# Substitutions in a minibinder against an Actinoplanes anti-sigma factor antagonist

The target was an anti-sigma factor antagonist from Actinoplanes.

Target sequence: MRITTRHDDDATRLVLAGDLDMATTAVLDDSVTAVLTTTRPRRLVIDAEGLAFCDSSGIHALMRARDRAQRQGTSFVVANPVGIARRTLEITGLLDVLTTATPPAES

Starting binder sequence: PPSRHIARARLPDGREATLIIYGEPPPDDRWHEGDVEVLVDGEPVELPYEYKRVAPNEYEVRPR

Predicted complex (target, then binder):
Amino acid sequence: MRITTRHDDDATRLVLAGDLDMATTAVLDDSVTAVLTTTRPRRLVIDAEGLAFCDSSGIHALMRARDRAQRQGTSFVVANPVGIARRTLEITGLLDVLTTATPPAES
Amino acid sequence: PPSRHIARARLPDGREATLIIYGEPPPDDRWHEGDVEVLVDGEPVELPYEYKRVAPNEYEVRPR
């Protein structure tokens, strides 16, 4: 698993490449922690176009990231899931939840 | 959410697959039968399968 971080004025995009599974969820967790504690963007986008595989551990890590972003008022979305990773999100019933942007904190 | 557990699997011919376990995964490394699906390239393959854990959240599958 590799994550490329791209920062804009109001968004941070974490570009995933490879597998998100029990061996690699810490890579995502650590990247999300760094973004939410240091950059504190309005939006966090998980770009899943390069996500080749995602098992139940990976799905839980995405849900953790969503929950942490929401608690801080940061908008969260998973973008561009494809292939088997998209299929596993569909099968677990979490595709719509993860691919629908959460609202940012109101002001 | 419903108990659909997603794991990496391998077929006897070495191809990678995805295992869907409907329910709680067994806590051991023995062969099990159960309500499972096996996907290759996102497509279901013929049933039924047995499955065995070979690493954390990783399984071998074989036709019954």

None of these binders was made or assayed, so every structure and binding outcome is a computed prediction.

Candidate 1. The p.Ile6Trp + p.Thr18Tyr + p.Pro56Ile variant was compared with the starting design, the first parent, and its predicted binding was judged far worse. No reliable binding pose emerged. In the parent, Ile6 on the first strand packed against target Asp55, Ser56, Thr88 and Thr92, and its backbone hydrogen-bonded to Ser56. Binder Thr18, on the second strand, rested on target Ile84, and loop residue Pro56 on target Met22. The two bulky aromatics may have fitted these sites poorly.

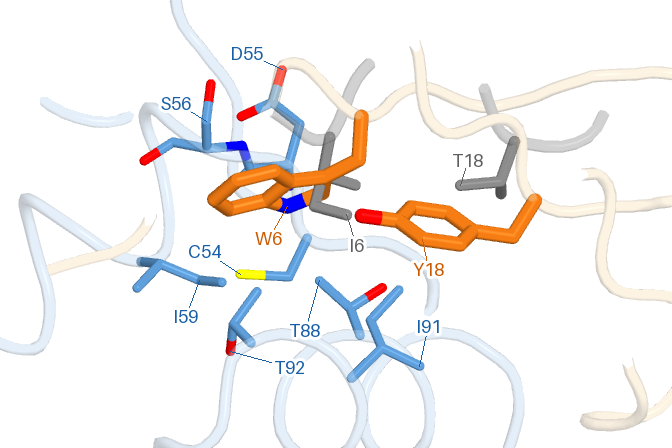
Close-up of p.Ile6Trp + p.Thr18Tyr near target Asp55, Ser56, Thr88 and Thr92, with old side chains gray, new ones orange and target residues blue. Only one of the repeated predictions is pictured each time, with dashes for its possible hydrogen bonds; the text counts only contacts that most of the models share.

Candidate 2. If tested, p.Ile6Gln + p.Ala7Tyr would be expected to fall far behind the parent. Its position on the target was uncertain. Glutamine put a polar amide where isoleucine had supplied hydrocarbon packing, a plausible cost. Binder Ala7 had only grazed target Phe53 and Asp55, so tyrosine's effect was harder to infer.

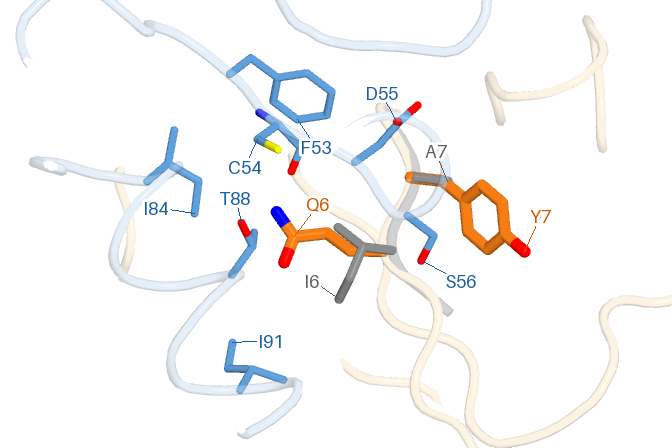
The p.Ile6Gln + p.Ala7Tyr variant overlaid on the parent's pose, near target Phe53, Asp55 and Ser56.

Candidate 3. For p.Ile6Ser + p.Thr18Asp, predicted affinity declined steeply. The model could not place this binder with confidence. Serine removed most of the side chain that had reached target Thr88 and Thr92, while aspartate introduced a charge where threonine had met the nonpolar target Ile84. Either could have undermined packing.

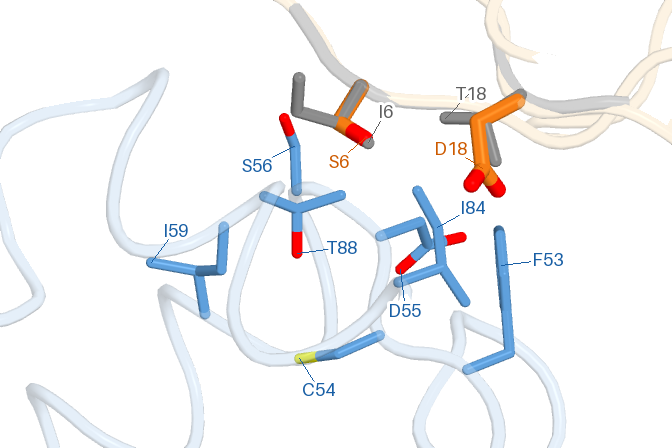
The p.Ile6Ser + p.Thr18Asp variant overlaid on the parent's pose, near target Ser56, Ile84 and Thr88.

Candidate 4. Set against the parent, p.Ala7Ile + p.Thr18Ala + p.Leu39Phe was judged a far poorer binder in the model. It had no dependable pose. Binder Thr18 and third-strand Leu39 had both packed on target Ile84. Shrinking one and enlarging the other may have spoiled their shared fit, although the added bulk at position 7 could also have contributed.

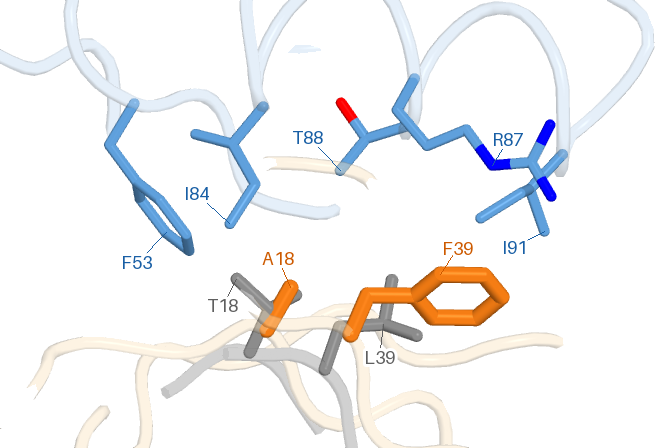
Close-up of p.Leu39Phe + p.Thr18Ala with target Phe53, Ile84 and Arg87.

Candidate 5. In a test, p.Ser3Lys + p.Arg4Gln would be expected to come out ahead of the parent. On the first strand, Gln4 kept arginine's packing against target Ile91 and added a hydrogen bond to that residue's backbone, which an amide is well suited to make. Loop position 3 had no lasting target contact before or after, and binder Ile6 stopped packing on target Ser56. The new bond may have helped, but neither substitution was tried alone. This candidate became the parent.

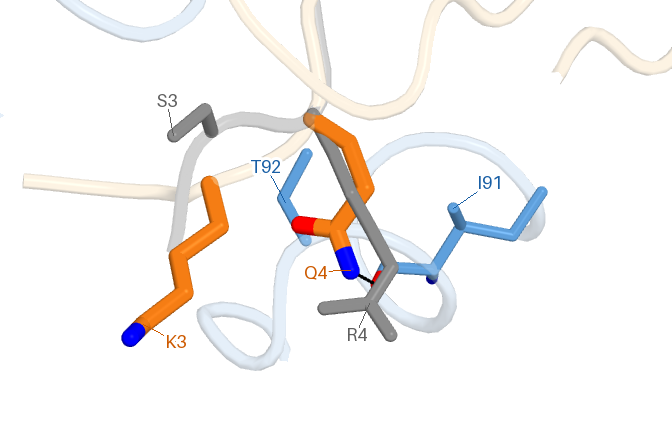
Close-up of p.Arg4Gln + p.Ser3Lys with target Ile91 and Thr92.

Candidate 6. For p.Pro2Leu + p.Ile20Glu + p.Asn57Ala, modelled affinity declined. Near the binder's N-terminus, Leu2 kept proline's contacts with target Thr92 and Leu94 and also reached Ser56, Ile59 and His60, while binder Ile6 gained packing on target Ile91. However, loop residue 57 lost its hydrogen bond to target Asp55, and second-strand Glu20 packed on target Ile91 with a charged side chain. These costs apparently outweighed the extra packing, and the parent was retained.

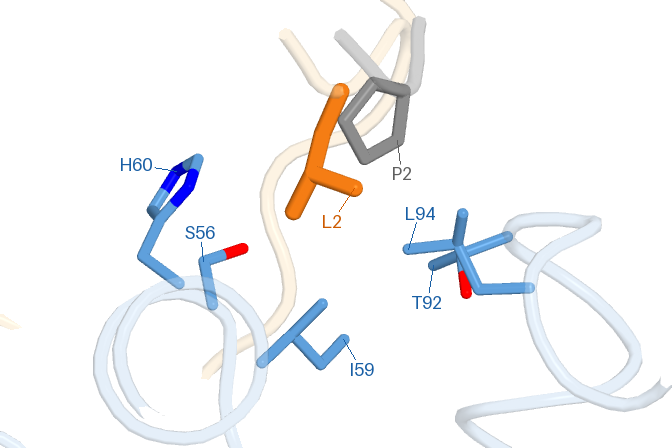
Close-up of p.Pro2Leu with target Ser56, Ile59, His60, Thr92 and Leu94.

Candidate 7. Assessed against the parent, p.Gln4Asn + p.His5Ser + p.Leu39Arg was predicted to bind far worse. No convincing pose was found. Arginine brought a charge to the site where leucine had covered target Ile84, a likely mismatch. The binder also gave up Gln4, which had bonded to target Ile91, and His5, which had merely brushed target Ser56.

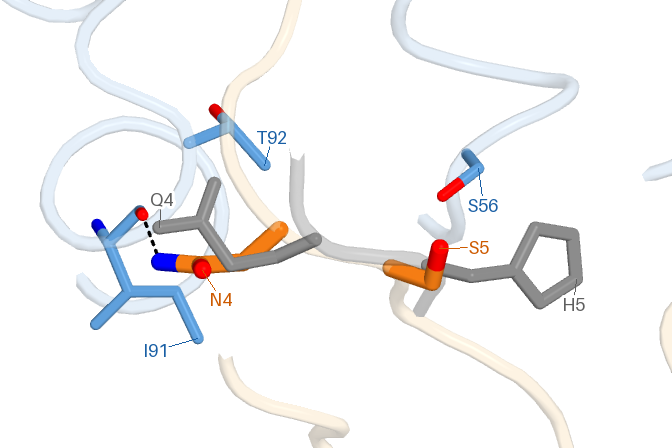
Close-up of p.Gln4Asn + p.His5Ser with target Ser56, Ile91 and Thr92.

Candidate 8. Were p.Ala7His + p.Arg8Val tested, it would be expected to trail the parent by a wide margin. Its docking was unresolved. In the parent, first-strand Arg8 formed salt bridges with target Asp19 and Asp21 and lay against target Phe53. Valine has neither the charge nor the reach for those bridges, which seemed a likelier cause than the change at the lightly engaged position 7.

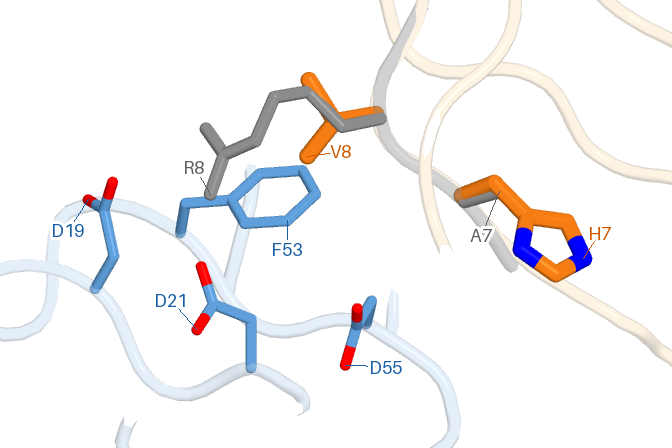
The p.Arg8Val + p.Ala7His variant overlaid on the parent's pose, near target Asp19, Asp21 and Phe53.

Candidate 9. With p.Ala7Asp + p.Arg8Tyr + p.Leu39Phe, computed affinity dropped sharply. Again the pose was unreliable. Tyrosine could in principle pack on target Phe53, but it offered the aspartate pair no positive charge. Binder Asp7 added a negative charge near target Asp55, and Phe39 altered the shape presented to target Ile84, so there were several plausible causes.

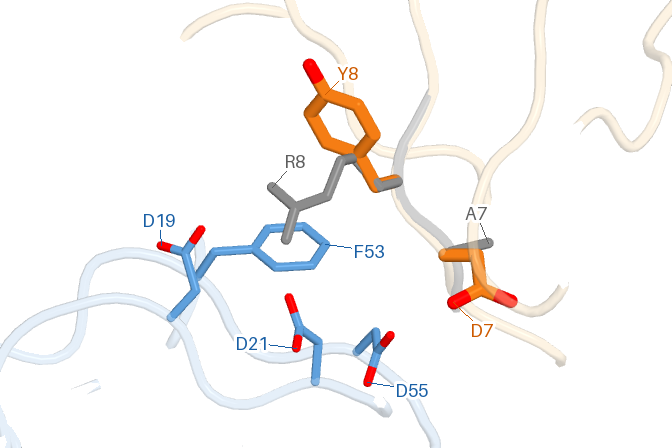
The p.Arg8Tyr + p.Ala7Asp variant overlaid on the parent's pose, near target Asp19, Asp21, Phe53 and Asp55.

Candidate 10. The p.Arg8Gln + p.Ile20Phe variant was weighed against the parent, and its predicted binding was far worse. It could not be positioned with any assurance. Glutamine can donate hydrogen bonds but cannot form salt bridges with target Asp19 and Asp21. Phenylalanine kept binder position 20 hydrophobic, though its flat ring may have suited target Ile91 less well than isoleucine did.

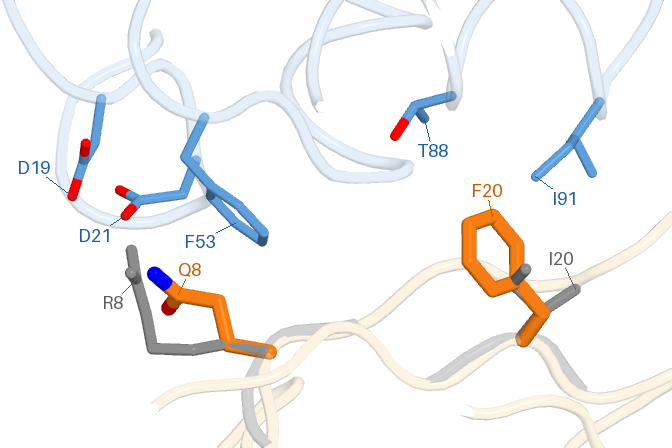
The p.Ile20Phe + p.Arg8Gln variant overlaid on the parent's pose, near target Asp19, Asp21 and Ile91.

Candidate 11. If assayed, p.Gln4Thr + p.Gly42Ala + p.Glu46Pro would be expected to surpass the parent. Binder Thr4 lost the hydrogen bond to target Ile91 and only skimmed the surface, so that bond was evidently dispensable. In a binder loop, Gly42 had scarcely met target Ile84 and Arg87, whereas alanine's methyl group packed on Ile84. Binder Thr18 also gained packing on target Phe53. Position 46 made no steady target contact, although proline might have stiffened its loop. The credit could not be divided, and all three substitutions passed into the new parent.

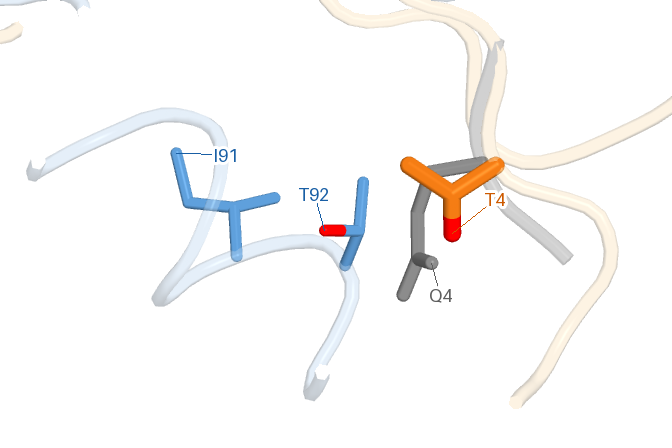
Close-up of p.Gln4Thr with target Ile91 and Thr92.

Candidate 12. For p.Arg8Leu + p.Ala42Asp, predicted affinity fell a long way. No trustworthy pose remained. Leucine could not replace the salt bridges to target Asp19 and Asp21, and aspartate put a carboxylate where a methyl group had met target Ile84. Both sites probably received unsuitable chemistry.

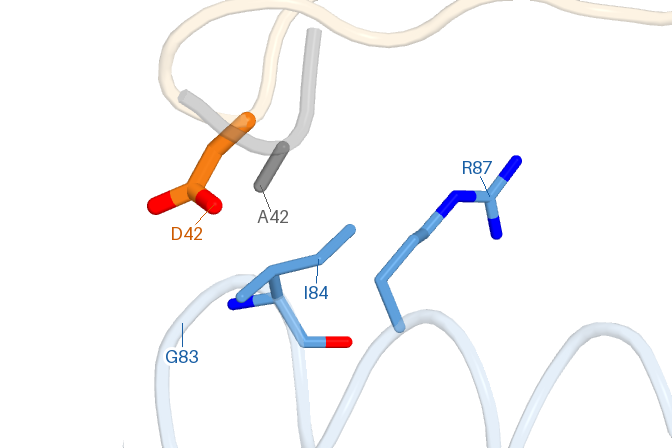
The p.Ala42Asp substitution overlaid on the parent's pose, near target Gly83, Ile84 and Arg87.

Candidate 13. Compared with the parent, p.Val40Leu + p.Val45Leu + p.Glu58Val was judged better in predicted binding. Loop positions 40 and 45 and fifth-strand position 58 had no persistent target contact before or after, so the contacts did not explain the gain. An effect on the binder's own fold was one possibility. This candidate became the parent.

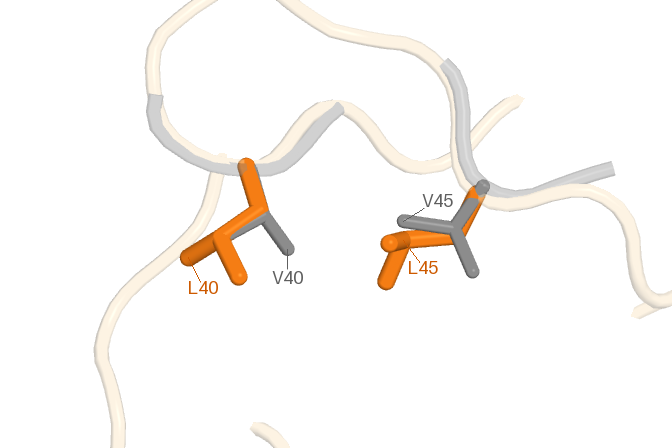
Close-up of p.Val40Leu + p.Val45Leu, with no target residue near enough to be drawn.

Candidate 14. On testing, p.Thr18Leu + p.Leu39Val + p.Ala42Lys would be expected to finish far behind the parent. Binder Leu18 kept the contacts with target Phe53 and Ile84 and added Arg87. But the shorter Val39 only grazed target Ile84 and Arg87, and Lys42 made no steady contact. Two of the three residues packing on Ile84 had thus withdrawn, which probably mattered more than the added contact.

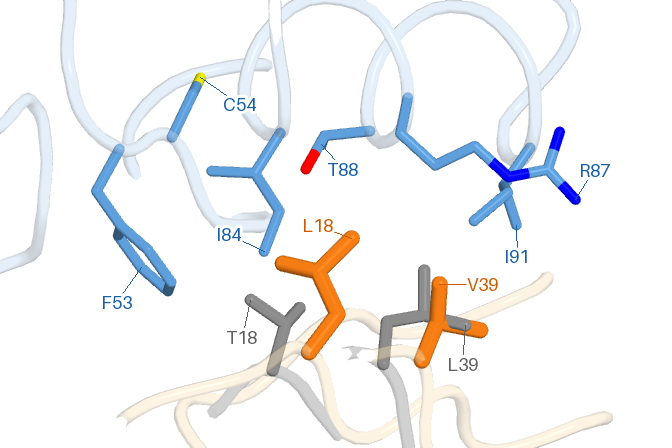
Close-up of p.Thr18Leu + p.Leu39Val with target Phe53, Ile84 and Arg87.

Candidate 15. For p.Ile6Phe + p.Arg8Val + p.Thr18Met, modelled affinity declined greatly. The model settled on no reliable placement. Valine again removed the charge facing target Asp19 and Asp21. The larger hydrophobic residues at binder positions 6 and 18, where the parent had met target Thr88 and Ile84 respectively, did not compensate and may have added strain.

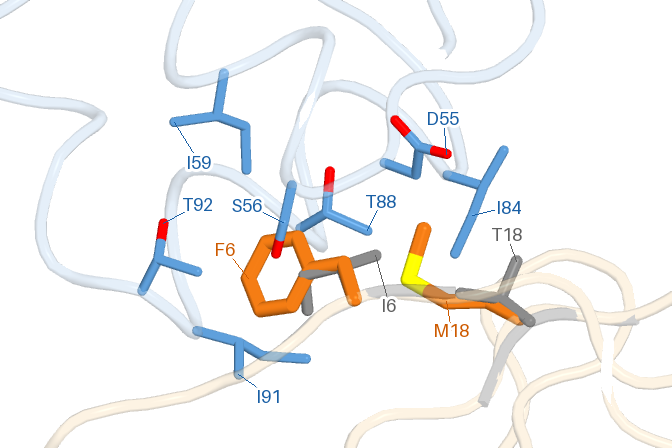
The p.Ile6Phe + p.Thr18Met substitutions overlaid on the parent's pose, near target Ile84, Thr88 and Thr92.

Candidate 16. Next to the parent, p.Arg8Ser + p.Asn57Phe was rated far worse in computed binding. Its pose was in doubt. Serine was too short and uncharged to bridge target Asp19 and Asp21, and phenylalanine's ring could not reproduce the hydrogen bond to target Asp55. The binder had probably lost side-chain partners for all three aspartates.

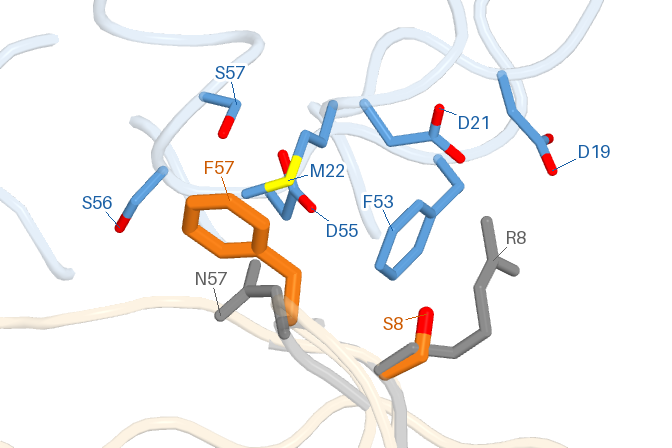
The p.Arg8Ser + p.Asn57Phe variant overlaid on the parent's pose, near target Asp19, Asp21 and Asp55.

Candidate 17. If tested, p.Ile6Thr + p.Arg8Leu + p.Asn57Phe would be expected to lag far behind the parent. It too lacked a credible pose. Threonine kept isoleucine's branching but offered less hydrocarbon to target Thr88 and Thr92. The other substitutions removed the same aspartate partners as in candidate 16, which could have accounted for the result without it.

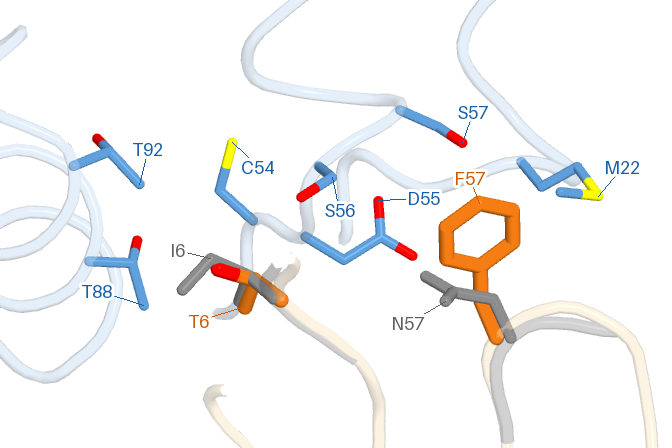
The p.Ile6Thr + p.Asn57Phe substitutions overlaid on the parent's pose, near target Asp55, Thr88 and Thr92.

Candidate 18. With p.Ile6Phe + p.Ile20Val + p.Ala42Ser, predicted affinity fell steeply. Binder Phe6 kept isoleucine's contacts, including the backbone bonds to target Ser56, and added target Ile59 and Ile91. Binder Ser42 traded packing on target Ile84 for hydrogen bonds to the Gly83 and Ile84 backbone and contact with Arg87. Meanwhile, binder Val20 lost hold of target Ile91, and Thr18 stopped packing on target Phe53. The new contacts apparently did not repay the lost nonpolar packing.

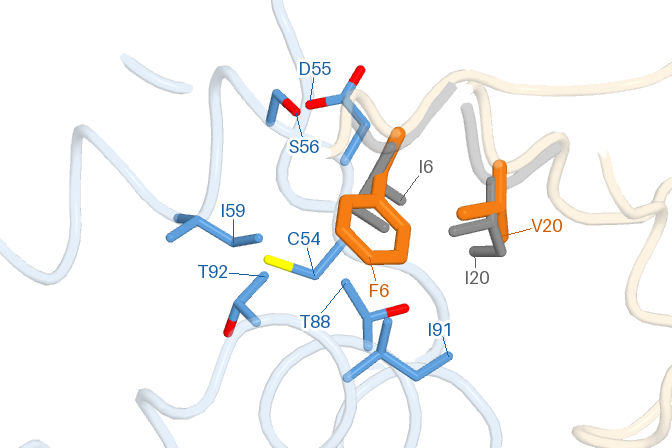
Close-up of p.Ile6Phe + p.Ile20Val with target Ser56, Ile59, Thr88 and Ile91.

Candidate 19. The p.Ile6His + p.Ala7His + p.Thr18Asn variant was compared with the parent, and its predicted binding was far worse. No well-defined pose was obtained. Histidine replaced the binder's aliphatic contact with target Thr88 and Thr92, and asparagine lacked threonine's methyl group beside target Phe53 and Ile84. Both probably packed poorly, while the part played by binder His7 was unclear.

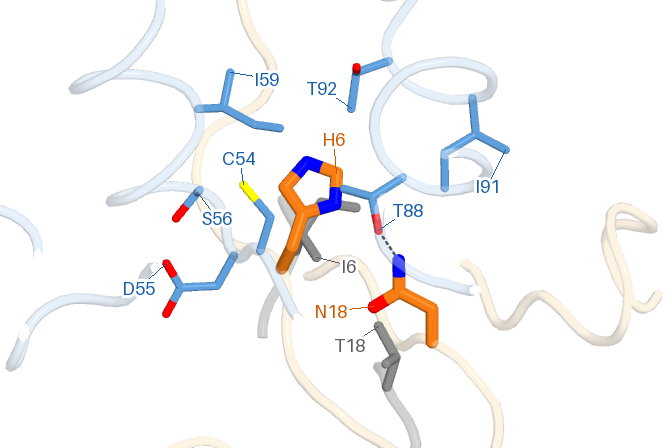
Close-up of p.Ile6His + p.Thr18Asn with target Asp55, Ser56, Thr88 and Thr92.

The best design overall was candidate 13, which carried p.Ser3Lys + p.Arg4Thr + p.Val40Leu + p.Gly42Ala + p.Val45Leu + p.Glu46Pro + p.Glu58Val relative to the start. It was predicted to bind far better than the starting design, with a confidently modelled interface.

Final binder sequence: PPKTHIARARLPDGREATLIIYGEPPPDDRWHEGDVEVLLDAEPLPLPYEYKRVAPNVYEVRPR

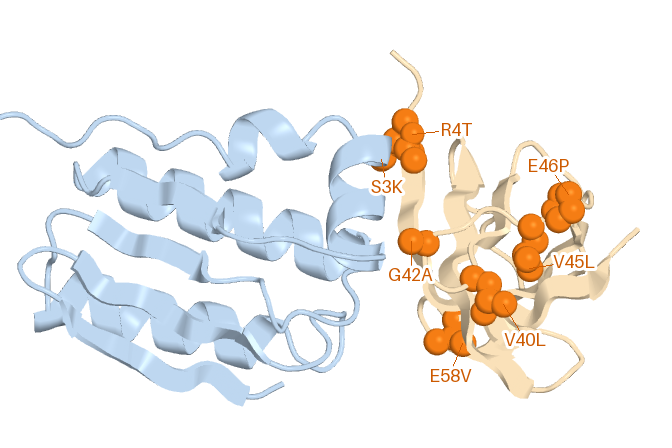
The whole final complex, with the target pale blue, the binder pale orange and side chains that differ from the start shown as orange spheres.

The predictions favored keeping the original core of the interface, although substitutions always came in groups and each position's preference is an inference. On the polar side, they favored the long, positive binder Arg8 against target Asp19, Asp21 and Phe53, and the amide of binder Asn57 bonded to target Asp55. Every candidate that replaced Arg8 lost its reliable pose. They also favored the branched, aliphatic binder Ile6, packed on target Asp55, Thr88 and Thr92 with its backbone bonded to Ser56.

On the nonpolar side, they favored modestly sized side chains around target Ile84: binder Thr18, which also reached Phe53, along with Leu39 and the small Ala42. Hydrophobic binder Ile20 and Tyr22 covered target Ile91, Thr4 packed on target Thr92 in the final model, and Pro56 rested on target Met22.

The predictions argued against removing the aspartates' partners, placing charges beside target Ile84 or Ile91, and resizing the binder residues at positions 6, 18, 20 and 39. Extra contacts did not by themselves make a better design. The predicted gains came from changes at the edge of the interface or away from it, with the core left intact.